User: The target is the DNA repair protein RadC from Alphaproteobacteria: MLAYVRGALAHEPREQFRVLYLDKRNILMREEHRADGTVDHAPVYVREVVRRALELSASAMILVHNHPSGDPTPSRADIEMTRRVIEAARVFDIQVHDHVVVGREGEQSFRALGLI

The starting minibinder is: MSRSARRLFRLIFSKGYKPLLIKLFMLVREVEAFAERGPSYEEFRREAERAIREARRAVEEAARSMSPEEAREIRRALAALAREMRREVRRVQ

Predicted structure:
Amino acid sequence: MLAYVRGALAHEPREQFRVLYLDKRNILMREEHRADGTVDHAPVYVREVVRRALELSASAMILVHNHPSGDPTPSRADIEMTRRVIEAARVFDIQVHDHVVVGREGEQSFRALGLI
Amino acid sequence: MSRSARRLFRLIFSKGYKPLLIKLFMLVREVEAFAERGPSYEEFRREAERAIREARRAVEEAARSMSPEEAREIRRALAALAREMRREVRRVQ
Repeated sequence: MLAYVRGALAHEPREQFRVLYLDKRNILMREEHRADGTVDHAPVYVREVVRRALELSASAMILVHNHPSGDPTPSRADIEMTRRVIEAARVFDIQVHDHVVVGREGEQSFRALGLI
Repeated sequence: MSRSARRLFRLIFSKGYKPLLIKLFMLVREVEAFAERGPSYEEFRREAERAIREARRAVEEAARSMSPEEAREIRRALAALAREMRREVRRVQ
């Protein structure tokens, strides 16, 4: 499942975001696409991601996006956006299990990097 | 997110009023995003007052399906948020 999403995004020419919403048993409820990134949309992304989690009654989520450059190293903006999602989701007891950045050169997990 | 907003959301979340929760969450986050853009005092005041009006309207519509005690609790929490939001607007002046 996560491997499928990673494969789908690794070669995309534009930055794309996916959110995997999970129930209490960590079973996938929904995979959703978010609009590709633009410089001023981080606050919109954060509130929309959390809104959908509330609508679905999700208990957890996994964030995934690609870097078209091929370099999966999280940017400062990626780290800050992820922090904001975690903070907003925590109010409602929704867990962010991980954020995975993919590219042609590989992938990076926020959890493995200690960023979560 | 402010302390008053967190308190209001936790209260509504605990009671299970999901449509109201989502509406108020979105209104508050929209004002927070607006404030981050650095608006003038008058711009920020107008946006905050619009959001407070919309939040009040949403609470009153939902209150028709609540016990009087629940509605009272939620109204009090919204009033606290409104006062806090107005204080934030004044700090721009």

Where do they meet?

Expert: Binder helix 1 lies against target V91 and F92. Helix 2 covers hydrophobic target residues V50, L54 and F92, along with charged R47, R51, E55 and R84. All structures and binding changes here come from prediction, not laboratory measurement. Each candidate is compared with the template, the best design so far.

User: Binder F9, in helix 1, rests against target F92. What does F9R do?

Expert: Predicted binding is sharply reduced, and no reliable pose emerges. A charged side chain probably suits this hydrophobic patch poorly. F9 stays.

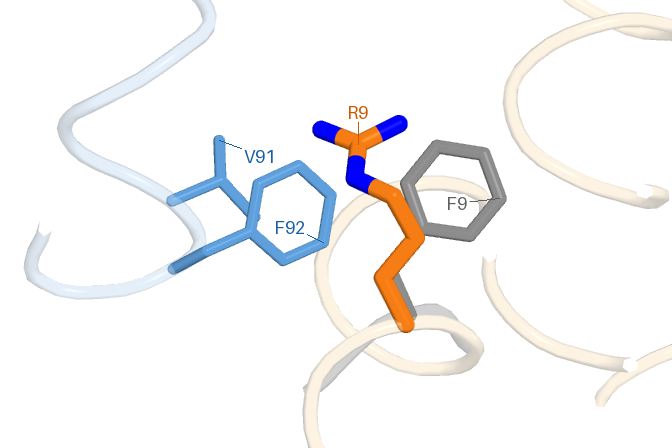
F9R overlaid on the template's pose near target V91 and F92, with the old side chain gray, the new one orange and target residues blue. Here and below, any dashes link polar atoms that lie close in one sampled model; a bond that most other predictions lack is treated as absent in the text.

User: One turn along, binder F13 also touches target F92. What about F13L?

Expert: This candidate scores above the template and replaces it. Leucine keeps the F92 contact, so the contacts alone don't explain the gain; a smaller hydrophobic group may fit more comfortably.

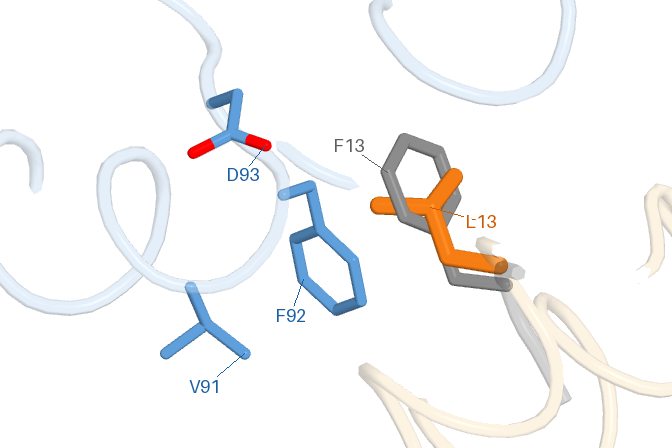
F13L beside target V91, F92 and D93.

User: In helix 2, binder K18 hydrogen-bonds to target S57 and the backbone of E55. How does K18Y fare?

Expert: Predicted affinity falls steeply, so K18 remains. The binder cannot be placed with confidence. A rigid tyrosine ring probably cannot reproduce the bonds made by lysine's flexible, charged tip.

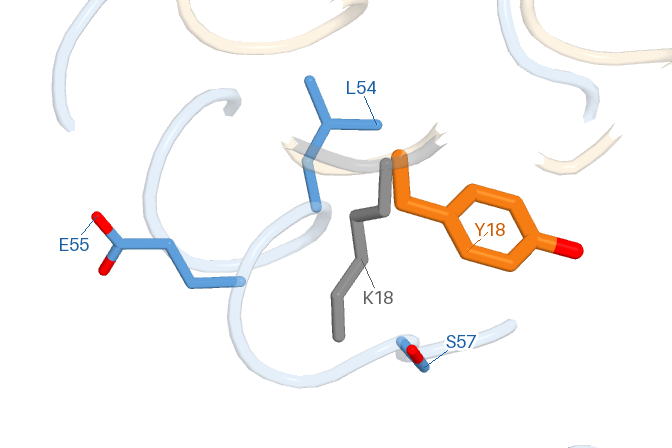
K18Y overlaid on the template's pose near target L54, E55 and S57.

User: Binder A33, farther along helix 2, only grazes target P43 and R47. What happens with A33E?

Expert: The substitution is expected to enhance affinity and joins the template. Glutamate lies against target R47 and forms a salt bridge with it, a likely source of the gain. Binder K18 also picks up a hydrogen bond to the backbone of target L54.

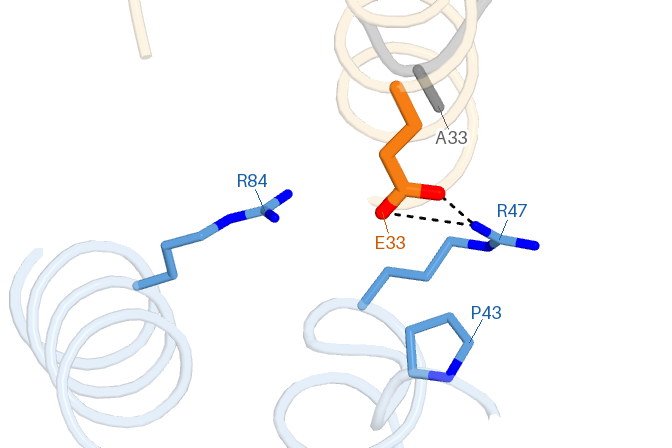
A33E with target P43, R47 and R84.

User: Binder M26, in the middle of helix 2, lies against target R47 and R51. What about M26H?

Expert: It scores far below the template and is set aside. Histidine touches R47 but not R51, and binder E30 loses its contact with target R47. The shorter, polar ring seems unable to span both arginines.

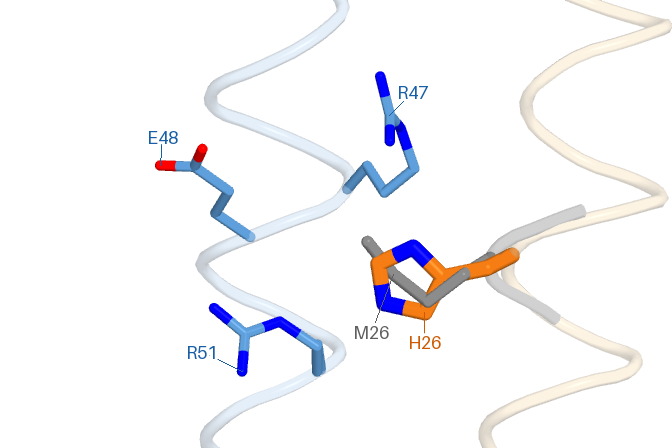
M26H with target R47, E48 and R51.

User: And M26Y, against those same arginines?

Expert: Predicted binding is reduced, so M26 stays. Tyrosine touches target R47, E48 and R51 and hydrogen-bonds to the first two, while binder R29 reaches target V46. These added contacts don't explain the decline; methionine's flexibility may matter more than extra bonds.

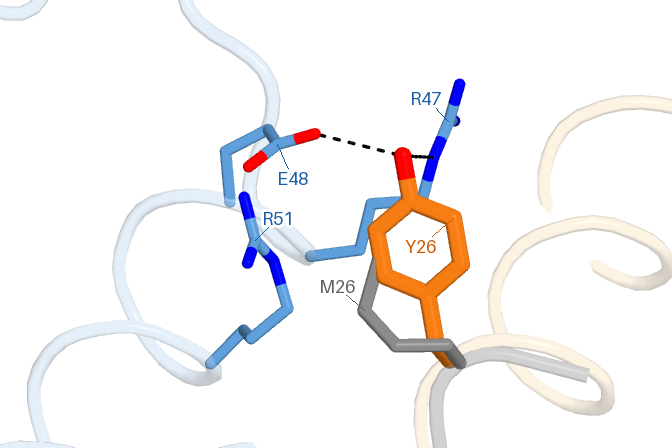
M26Y beside target R47, E48 and R51.

User: In the template's helix 1, R10 hydrogen-bonds to the backbone of target V91 and forms a salt bridge with target D93. What does R10K do?

Expert: Predicted binding is essentially unchanged, and R10 is retained. Lysine keeps the backbone bond without the salt bridge, suggesting that the bridge is dispensable.

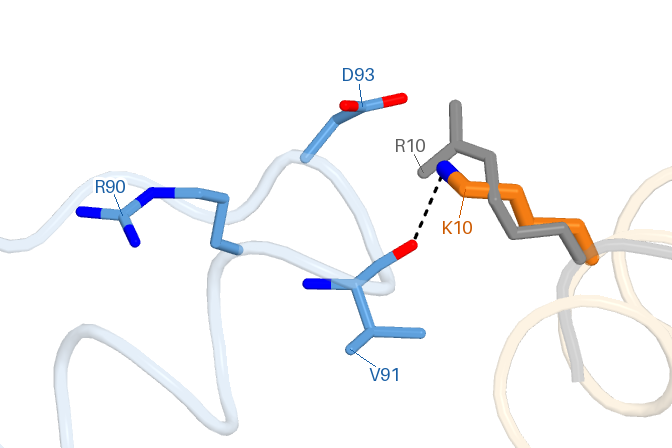
R10K near target R90, V91 and D93.

User: Back at binder M26, which contacts target R47 and R51, how does M26W fare?

Expert: It is predicted to destabilize the complex greatly and is dropped. No dependable pose is found. Tryptophan may be too bulky and rigid to settle along the arginines.

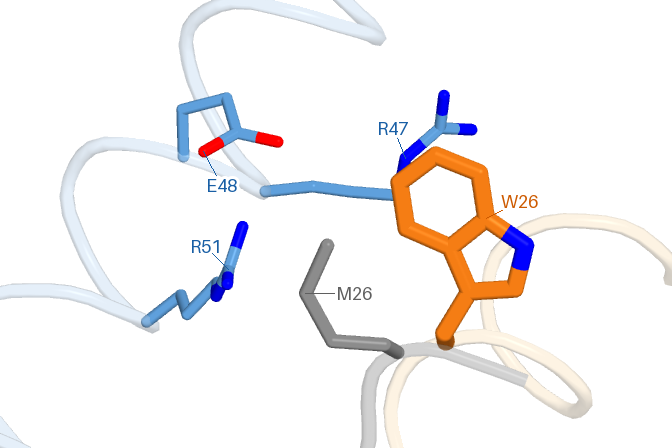
M26W with target R47, E48 and R51.

User: Binder E33 leans on target R47 and pairs with its charge. What if E33D shortens it?

Expert: Predicted affinity rises, making this candidate the template. Aspartate keeps the salt bridge, while its packing shifts from R47 to target P43. The shorter chain plausibly holds the charge in place with less freedom to lose.

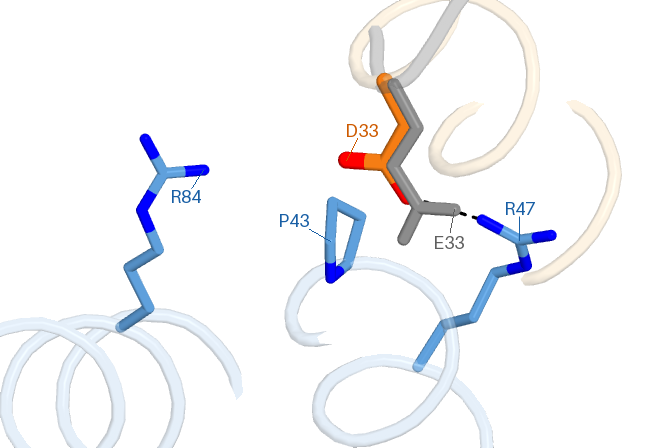
E33D among target P43, R47 and R84.

User: Binder R29, in helix 2, touches target R47 and sits near the similarly charged target R84. What about R29M?

Expert: It scores about level with the template, which keeps R29. Methionine preserves the R47 contact and removes the charge. Binder M1 gains a contact with target A88, while binder D33 loses target P43. These changes may offset one another, or the repulsion may cost little.

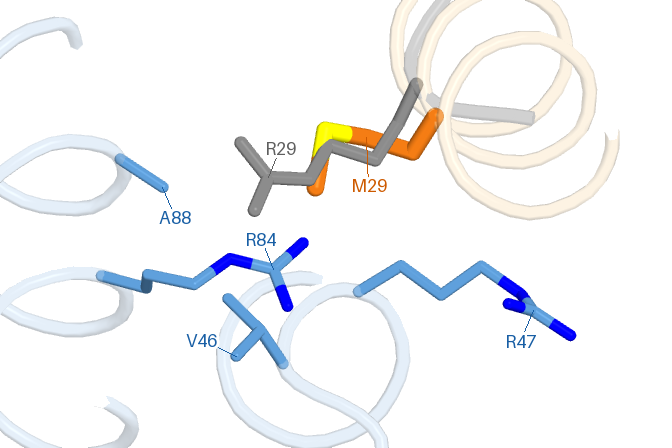
R29M with target V46, R47, R84 and A88.

User: Binder L13 sits against target F92. What does the reversal L13F do in this template?

Expert: It is expected to reduce affinity, so L13 stays. Phenylalanine still touches F92. Both comparisons favor leucine, perhaps through a subtle difference in fit.

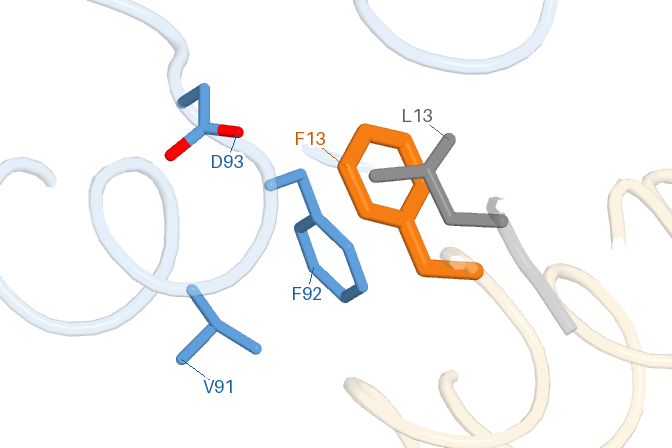
L13F beside target V91, F92 and D93.

User: Binder R10 engages target D93 and the V91 backbone. How does R10M compare?

Expert: Predicted affinity falls a long way, and the candidate is discarded. Its placement is uncertain, but methionine has neither a charge nor a side-chain hydrogen-bond donor, which probably accounts for the loss.

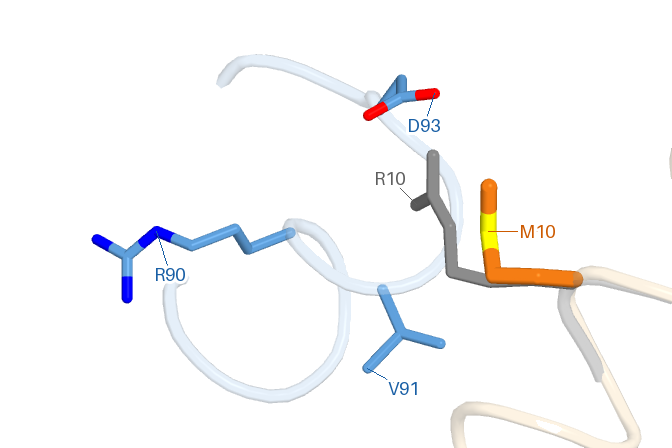
R10M overlaid on the template's pose near target R90, V91 and D93.

User: And R10I, replacing that same arginine?

Expert: This scores far below the template, so R10 remains. Isoleucine merely brushes target V91 and makes neither polar interaction. Since lysine is tolerated, the position appears to need a long, positively charged donor.

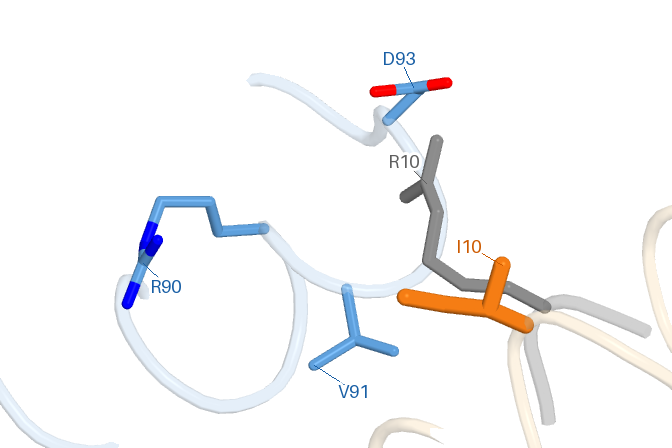
R10I near target R90, V91 and D93.

User: Binder F9 now contacts both target V91 and F92. What does F9I do?

Expert: Predicted binding is greatly reduced, and F9 is kept. Isoleucine touches F92 but loses V91, suggesting that hydrophobicity without the ring's reach and shape is insufficient.

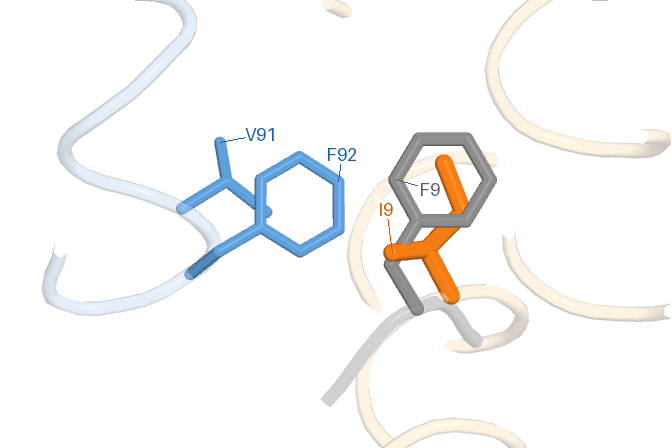
F9I against target V91 and F92.

User: Binder D33 touches target P43 and forms a salt bridge with target R47. What about D33F?

Expert: The substitution is predicted to destabilize the complex severely, so D33 stays. Phenylalanine meets target P43 and V44, but the salt bridge disappears, as does binder E30's contact with R47. Hydrophobic contact apparently cannot replace the charge pairing.

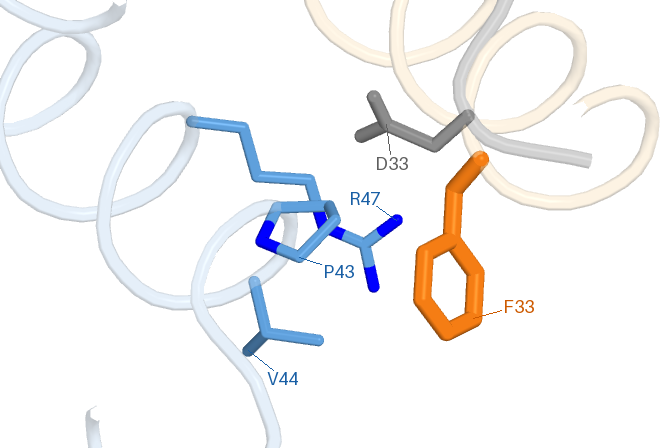
D33F with target P43, V44 and R47.

User: What if F9W enlarges the binder ring that rests on target V91 and F92?

Expert: Predicted affinity falls sharply, and the template keeps F9. Tryptophan touches both residues, so the contacts leave the loss unexplained. Its larger ring may fit the space poorly.

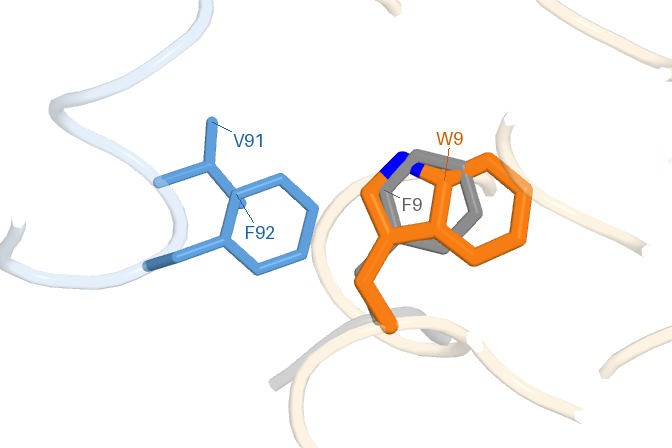
F9W against target V91 and F92.

User: Which design is best overall, and what does this target want from a binder?

Expert: The best carries F13L and A33D, scores far above the start and has a confidently predicted interface: MSRSARRLFRLILSKGYKPLLIKLFMLVREVEDFAERGPSYEEFRREAERAIREARRAVEEAARSMSPEEAREIRRALAALAREMRREVRRVQ

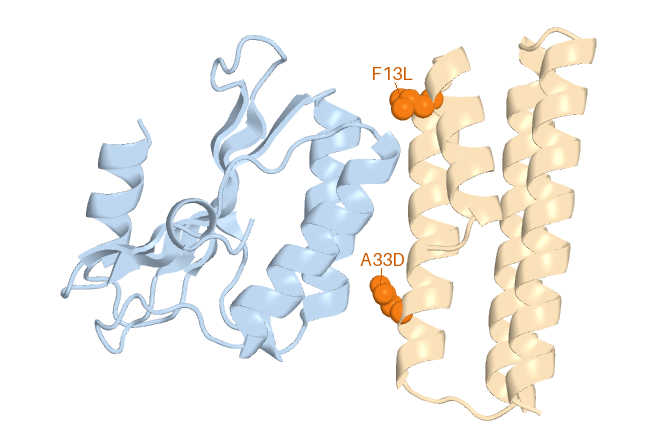
The final complex, with the target pale blue, the binder pale orange and side chains that differ from the start as orange spheres.

At target V91 and F92, the predictions favor closely fitted hydrophobic groups: phenylalanine at binder position 9, over arginine, isoleucine or tryptophan, and leucine over phenylalanine at 13. Binder L21, I22 and F25 extend the hydrophobic contact across target F92, L54 and V50, though no candidate tests them.

Flanking that patch, they favor flexible, positive hydrogen-bond donors that reach the target backbone: arginine or lysine at binder position 10, and lysine over tyrosine at 18.

Around target R47, they favor methionine at binder position 26 and an acid at 33, preferably aspartate, while 29 accepts arginine or methionine. They argue against aromatic rings at 26 or 33 and nonpolar side chains at 10.